# Changes to a minibinder against ribosomal RNA small subunit methyltransferase E

The target was ribosomal RNA small subunit methyltransferase E from Corynebacterium.

Target sequence: MSLPTFVYDLDTVLAGGRPELPADSGVLDGAEGKHAATVKRIEVGERMLLIDGHGSGIEVIATATTKSAVTFDVDKRVSFPARPAVTIVQALPKSERSELAVDLMTQGGVDVIVPWQAARSIAKWGAKADKAVAKWRSMAVSASKQSRRMHIPEITGLAETGAVIERIAELTARGGLAVLLHEESAVPFTSLEFGDNEVLFVVGPEGGLAPDEVVKFQEAGAVTALLGPEVLRTASAGLVTLAAHGALARW

Starting binder sequence: MSEYERRMERAGRKLARGQISAEELAELFAAASPHLSQEAKDRLLRSYKFRATPGEYARFAARLRELLR

Predicted structure:
Amino acid sequence: MSLPTFVYDLDTVLAGGRPELPADSGVLDGAEGKHAATVKRIEVGERMLLIDGHGSGIEVIATATTKSAVTFDVDKRVSFPARPAVTIVQALPKSERSELAVDLMTQGGVDVIVPWQAARSIAKWGAKADKAVAKWRSMAVSASKQSRRMHIPEITGLAETGAVIERIAELTARGGLAVLLHEESAVPFTSLEFGDNEVLFVVGPEGGLAPDEVVKFQEAGAVTALLGPEVLRTASAGLVTLAAHGALARW
Amino acid sequence: MSEYERRMERAGRKLARGQISAEELAELFAAASPHLSQEAKDRLLRSYKFRATPGEYARFAARLRELLR
């Protein structure tokens, strides 16, 4: 049975921040504490997993509750070491599927999501880009807790094509691998040598990558690959890519 | 890299995960700044620019200017 999971700042509390408590204890308060106490109804004696979102966590046992907080004893520390980063440059999906893409990629193990305004994307965030990024970040946190993922994905600001080109160039300059998922590629995804490389995958919009985007990304150092014979929906392609990469190199 | 640079890189990742505000990042950066080489500062600022939204970076920069006045 999976433990109920909450976000907790391990850097500030367990390093001696609560002198009125034993050294092996703490308090889950604020919004997470209220969620634990009132929504999840954590009871004394119940176990929880508290994660910091960047690979560290503690398994704890509730010792007291209020309406807005749970006091706990630390049972053990757990960790999941950082791996070479996997970035997905995600062309904006149609709005009704936008947060689904984040949920799927989070469960698939992505480290960084770059929302990208592709030429052929129907969706445009415009002046609402900050709010849209905030919604994606909220979904990534929720999906991380549901999947017990110790590393919450980073969601960057909305990128235009020029910013994606810069990321590809910088990645390849440091030895990483940038891959365009392109249905017309003659290069099978399975032929790529991922190794321990940092990797970046570009997922195009429903209408596909524009030809000048493909050329510009290739000039920046990206390669193309064919993932499989089926045409994937934009919102699903990230998950399928992460699973394929996982089986070949990451898992 | 130094422990100060590692902490500040993690703070930038916390921003991109929604765990801290742009203003909070500026406060952490200003406090760490005396312990960072110019090269480390340049790497961190570039990293923040890629991670932050334009609105976040503007607030980070404005707060940082206040702190360094």

All structures and effects on binding described here were computed predictions, not measurements.

## T to Y at position 53

The predicted effect of T to Y at position 53 was strongly unfavorable. In the starting design, the first baseline, this loop threonine hydrogen-bonded to target D130 and rested against V133 and G157. With tyrosine, the binder could not be placed reliably, perhaps because the ring was too large for a site suited to a short polar group.

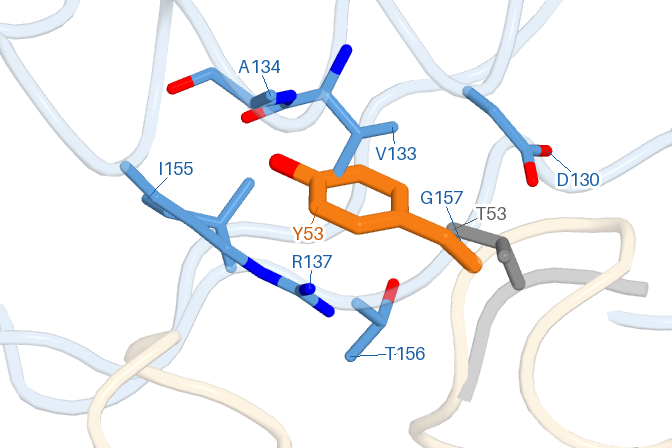
T to Y at position 53, overlaid on the baseline pose near target D130, V133 and G157, with the old side chain gray, the new one orange and target residues blue. These views use one predicted model apiece and draw its polar contacts as dashes; the text follows the consensus of the predictions, so the two can differ.

## A to E at position 52

If tested, A to E at position 52 would be expected to fall far behind the baseline. The loop alanine only grazed target G157, yet glutamate left the complex without a dependable arrangement. Its length or charge may have been hard to accommodate.

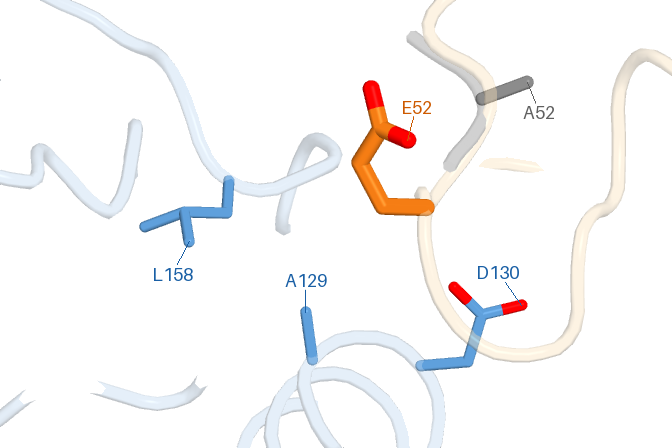
A to E at position 52, overlaid on the baseline pose near target A129, D130 and L158.

## A to F at position 16

With A to F at position 16, predicted affinity dropped sharply. This helix 1 alanine lay against target E154, while its backbone hydrogen-bonded to R137 and to the backbone of I155. Phenylalanine gave no trustworthy binding mode, suggesting that so close an approach favored a small side chain.

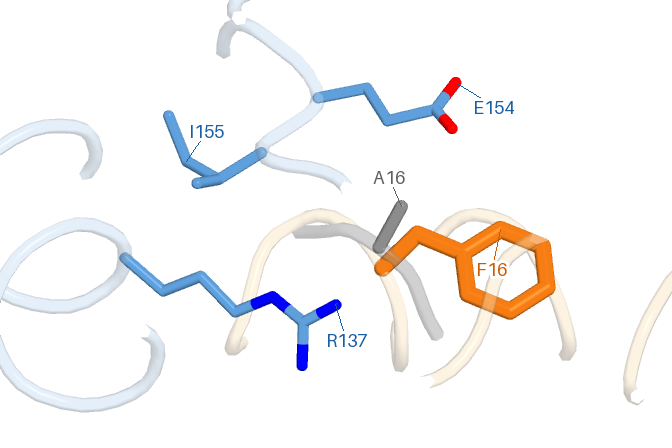
A to F at position 16, beside target R137, E154 and I155.

## G to P at position 18

In the model, G to P at position 18 left the binder much worse at binding. The glycine, in the loop after helix 1, only brushed target R137. The variant had no convincing pose, possibly because proline could not adopt the turn that glycine allowed.

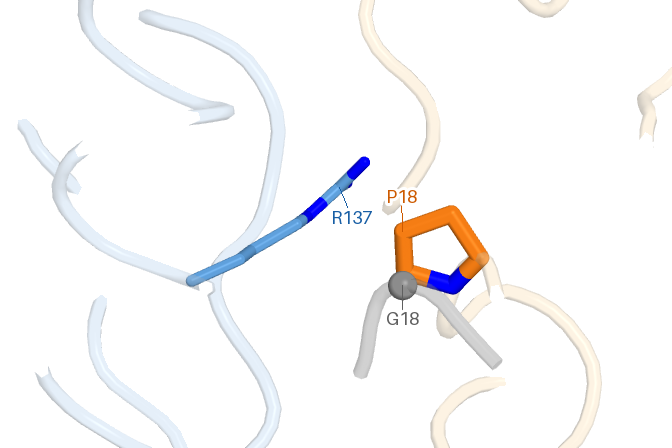
G to P at position 18, overlaid on the baseline pose near target R137.

## L to H at position 28

The computed effect of L to H at position 28 was favorable, and this variant became the baseline. Neither residue made steady contact with the target from helix 2, so the benefit may have been indirect. Elsewhere, binder K14 gained a salt bridge to target D9, binder R17 a hydrogen bond to target H54, and the binder's G55 backbone one to target D130. Binder F50 lost its backbone hydrogen bond to target R167.

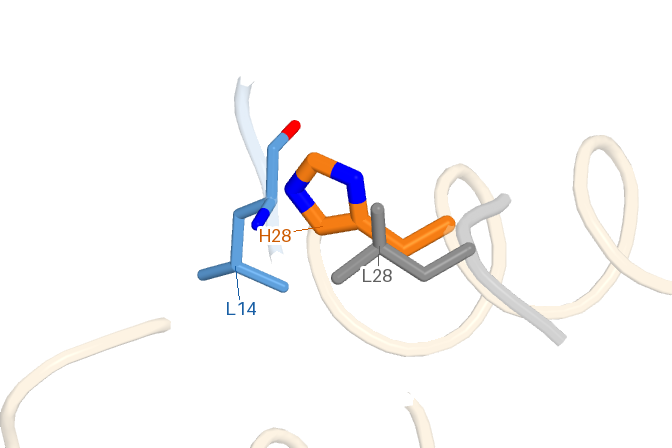
L to H at position 28, near target L14.

## Q to H at position 19

A test of Q to H at position 19 would be expected to place it well below the baseline. The loop glutamine hydrogen-bonded to the backbone of target D52. Histidine yielded no reliable complex; although also polar, its rigid ring may not have reproduced the geometry of the flexible amide.

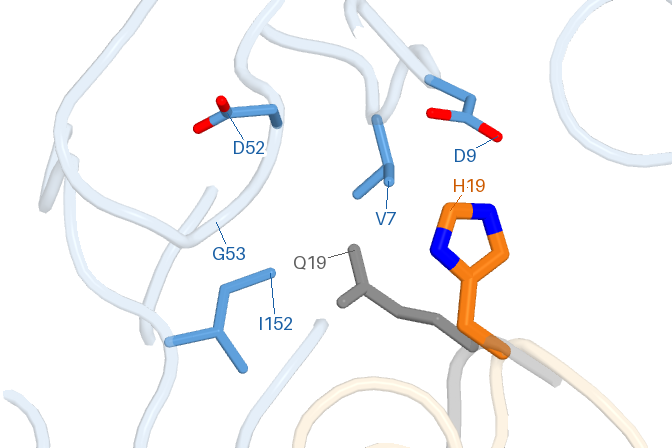
Q to H at position 19, near target D52, G53 and I152.

## F to M at position 50

Where F to M at position 50 was made, predicted affinity was roughly preserved, and the baseline was kept. From helix 3, phenylalanine had leaned on target E170, whereas methionine lay against R167 and hydrogen-bonded to it through the backbone. Either large hydrophobic side chain seemed adequate here.

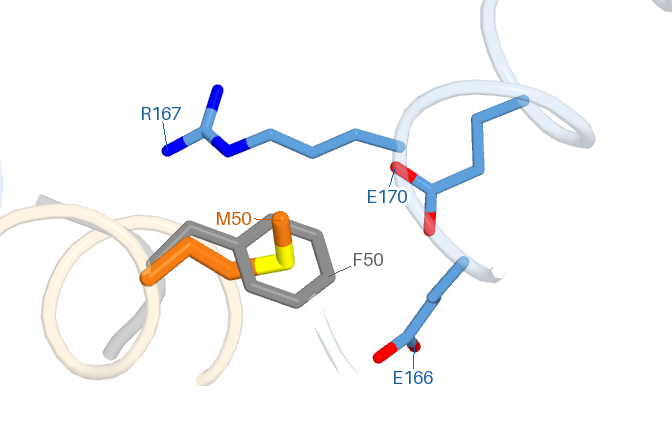
F to M at position 50, beside target E166, R167 and E170.

## P to A at position 54

As modelled, P to A at position 54 improved binding, and it was carried forward. Both residues, at the start of helix 4, made only glancing contact with target D130, so the contacts did not explain the gain. Removing proline's ring may have relaxed the neighboring backbone.

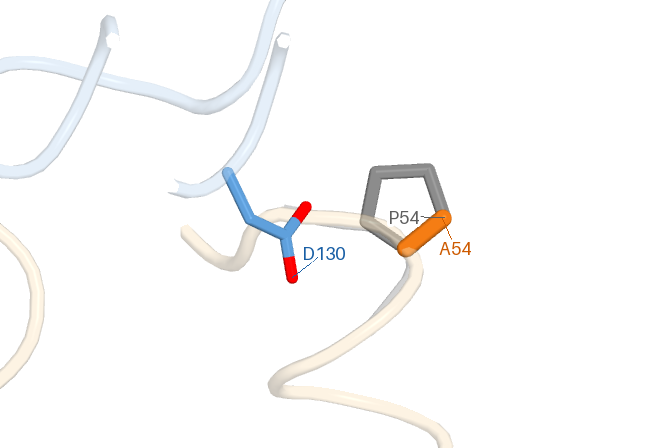
P to A at position 54, near target D130.

## A to Y at position 16

The predicted effect of A to Y at position 16 was severely unfavorable. Tyrosine kept alanine's contacts with target R137, E154 and I155. However, binder R13 left target E154, the binder's L15 backbone lost a hydrogen bond to target R137, and binder H28 lost the contact it had by then made with target L14. The ring may have disturbed the surrounding fit.

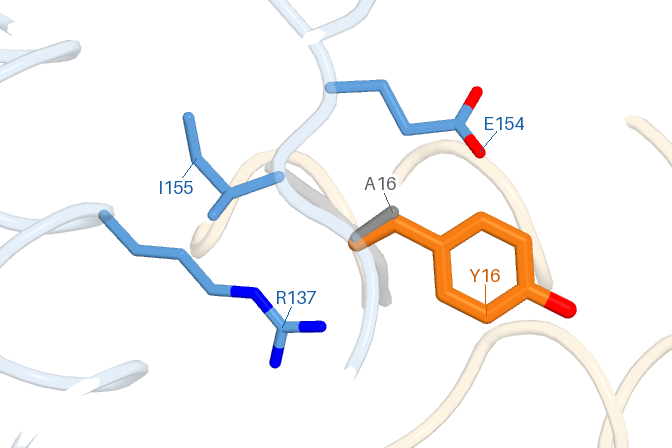
A to Y at position 16, beside target R137, E154 and I155.

## R to H at position 10

If tested, R to H at position 10 would be expected to beat the baseline, which it replaced. On helix 1, arginine's salt bridge to target D11 became a histidine hydrogen bond, and packing against target H54 persisted. Binder F50 also settled against target V114 and T156. A compact polar ring apparently sufficed at D11, and the gain may partly have come from the altered seating of F50.

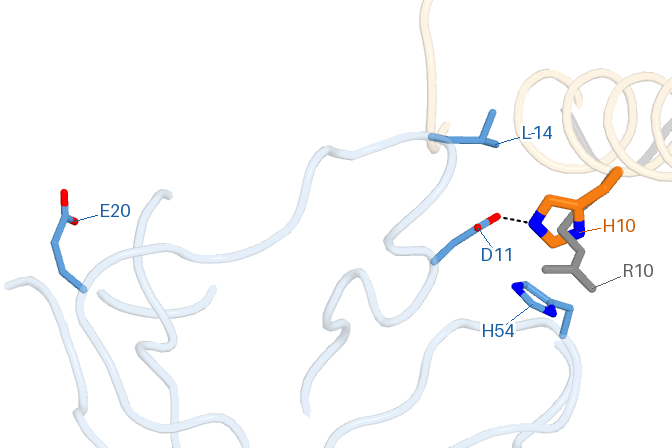
R to H at position 10, near target D11, L14 and H54.

## A to Y at position 16, with H10 present

When A to Y at position 16 was repeated on the new baseline, predicted affinity again fell steeply. The position's own contacts survived, and binder T53 gained contact with target G157. Yet binder H10, H28 and F50 lost their respective interactions with target D11, L14 and V114, again suggesting that bulk here unsettled distant parts of the interface.

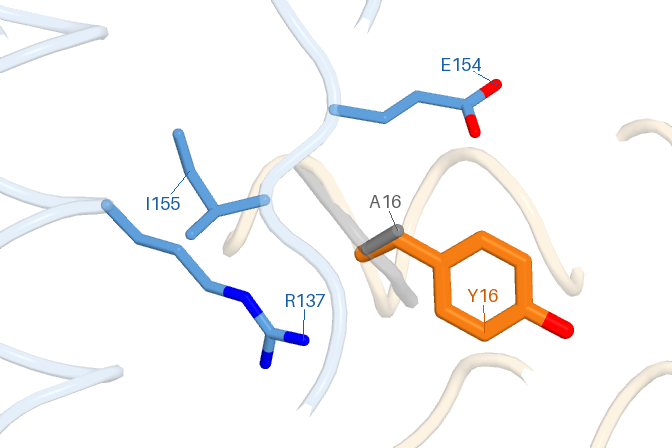
A to Y at position 16, shown with target R137, E154 and I155.

## K to Y at position 14

In the model, K to Y at position 14 made the binder far poorer at binding. The helix 1 lysine had formed a salt bridge with target D9. Tyrosine left the binder's placement uncertain, plausibly because it put a bulky, uncharged ring beside an acidic loop.

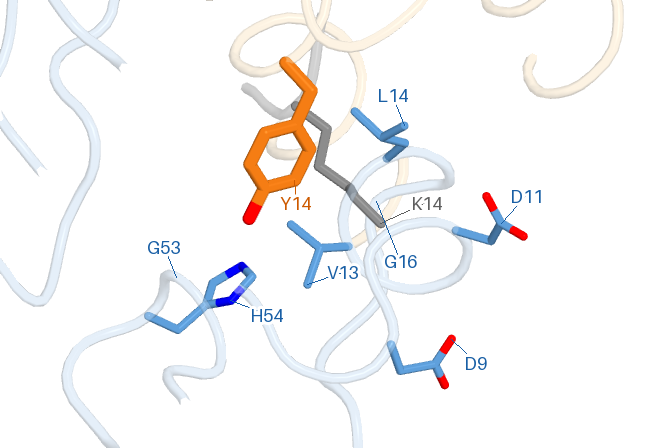
K to Y at position 14, near target D9, D11 and H54.

## A to Y at position 52

The computed effect of A to Y at position 52 was markedly unfavorable. Alanine had lightly touched target R137 and G157, while tyrosine grazed only G157. Binder F50 left target V114, gaining contact with E170 and a backbone hydrogen bond to R167. Binder H10 and H28 also lost their interactions with target D11 and L14. The added bulk seemed to shift the interface without contributing to it.

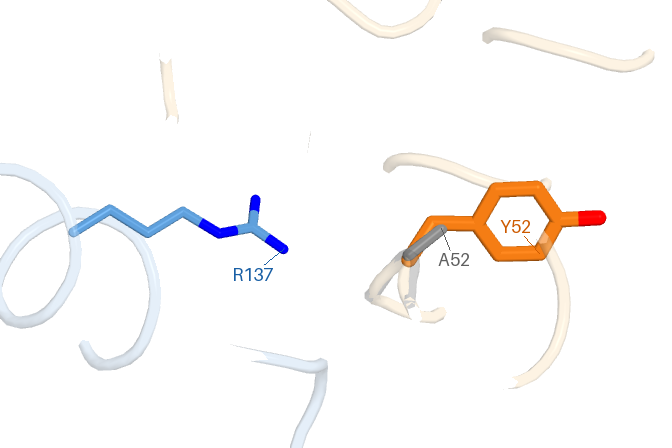
A to Y at position 52, near target R137.

## A to G at position 52

A test of A to G at position 52 would be expected to leave it far short of the baseline. Alanine's slight contacts with target R137 and G157 gave way to an unresolved pose. Size alone could not explain all the results here; alanine may have steadied the loop better than glycine while avoiding the crowding of larger residues.

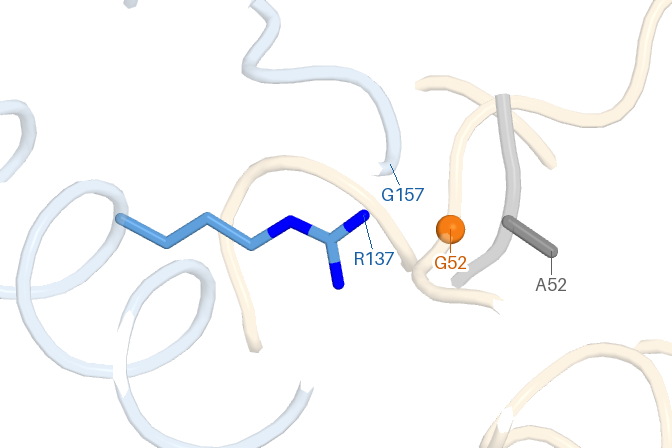
A to G at position 52, overlaid on the baseline pose near target R137 and G157.

## E to K at position 56

With E to K at position 56, predicted affinity declined greatly. The helix 4 glutamate had formed a salt bridge with target R137. No credible complex emerged with lysine, consistent with the reversed charge turning attraction into repulsion.

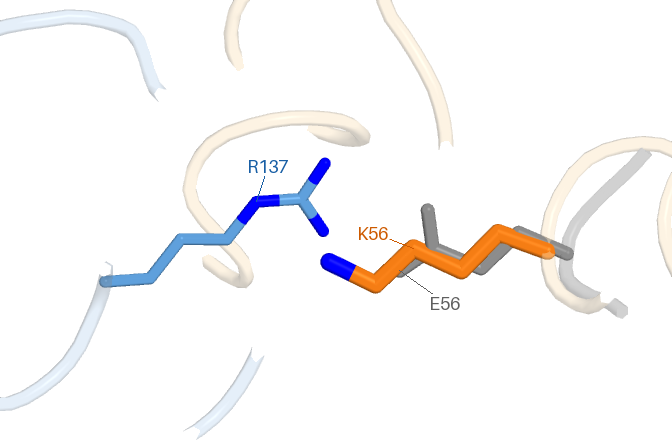
E to K at position 56, overlaid on the baseline pose near target R137.

## R to N at position 17

As modelled, R to N at position 17 weakened binding. From helix 1, arginine had lain across target H54, I152 and E154. Asparagine touched I152 and hydrogen-bonded to H54 but lost E154, probably for lack of reach. Binder H10 lost its bond to target D11, and binder F50 moved from target V114 and T156 to E170. New links from binder Q19 to target H54 and binder R46 to target E170 did not compensate.

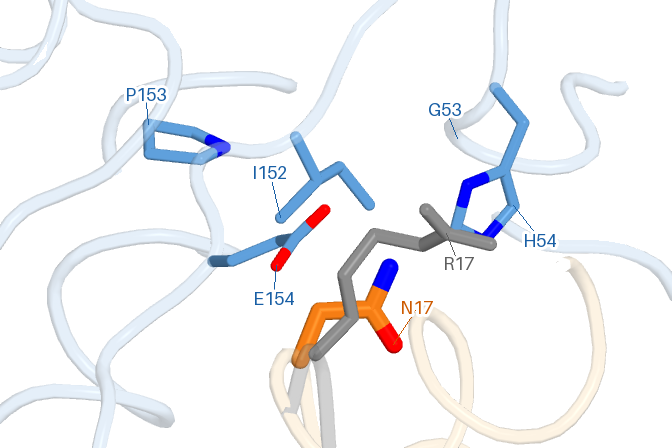
R to N at position 17, beside target H54, I152 and E154.

## R to N at position 51

The predicted effect of R to N at position 51 was unfavorable. This helix 3 position kept its backbone hydrogen bonds to target R137 and G157, but the short, neutral amide lost the salt bridge to E154, a likely source of the decline. Binder R13 and R46 gained salt bridges to target E154 and E170, respectively. However, binder K14 lost target D9, and binder F50 exchanged target V114 and T156 for E166.

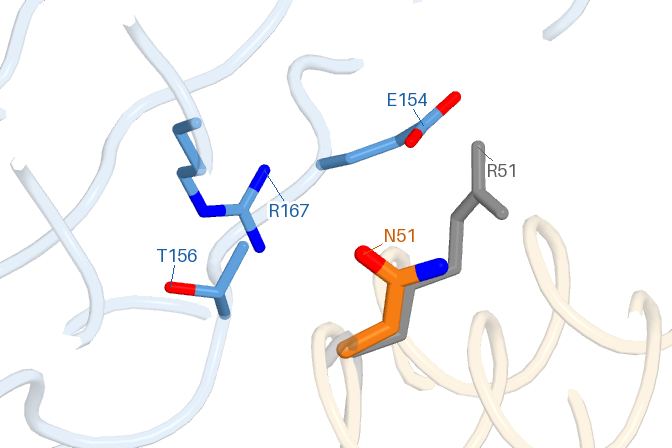
R to N at position 51, near target E154, T156 and R167.

## R to Y at position 17

If tested, R to Y at position 17 would be expected to trail the baseline by a wide margin. Arginine's packing on target H54, I152 and E154 was replaced by no dependable pose. Together with the asparagine result, this suggested a need for a long, flexible, perhaps positively charged side chain.

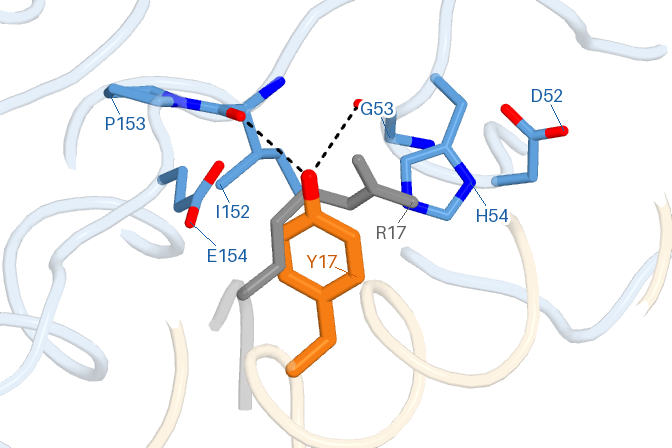
R to Y at position 17, beside target H54, I152 and E154.

## The resulting design and the target's preferences

The best design combined L to H at position 28, P to A at position 54 and R to H at position 10. It was predicted to bind far better than the starting design, with a confidently modelled interface.

Final binder sequence: MSEYERRMEHAGRKLARGQISAEELAEHFAAASPHLSQEAKDRLLRSYKFRATAGEYARFAARLRELLR

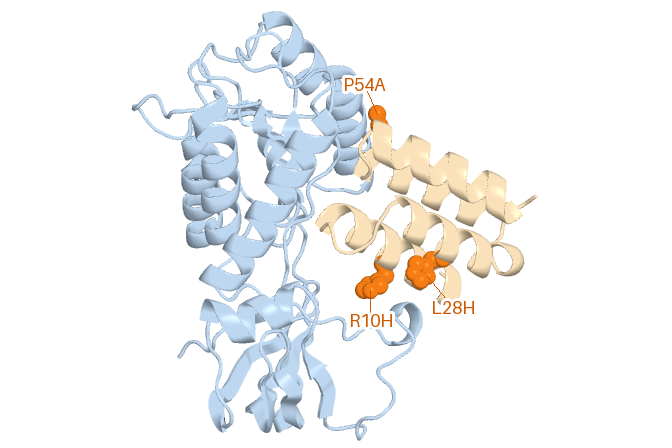
The final complex, with the target pale blue, the binder pale orange and the side chains that differ from the start as orange spheres.

The predictions favored a binder held against the target's I152 to G157 loop and nearby R137 by backbone hydrogen bonds from A16 and R51. Around this center they favored complementary charges: binder R51 for target E154, binder E56 for target R137, and binder K14 for target D9. Target D11, D130 and the D52 backbone were suited by the binder's polar H10, T53 and Q19, respectively. Binder position 17 favored arginine's long side chain, and position 50 accepted either phenylalanine or methionine. Histidine at 28 and alanine at 54 were also preferred, for less evident reasons.

The predictions argued against aromatic rings at binder positions 14, 16, 17, 52 and 53, histidine at 19, shortening the arginines at 17 and 51 to asparagine, and reversing the charge at 56. They also favored retaining G18 and A52, loop residues that mattered despite making little contact with the target.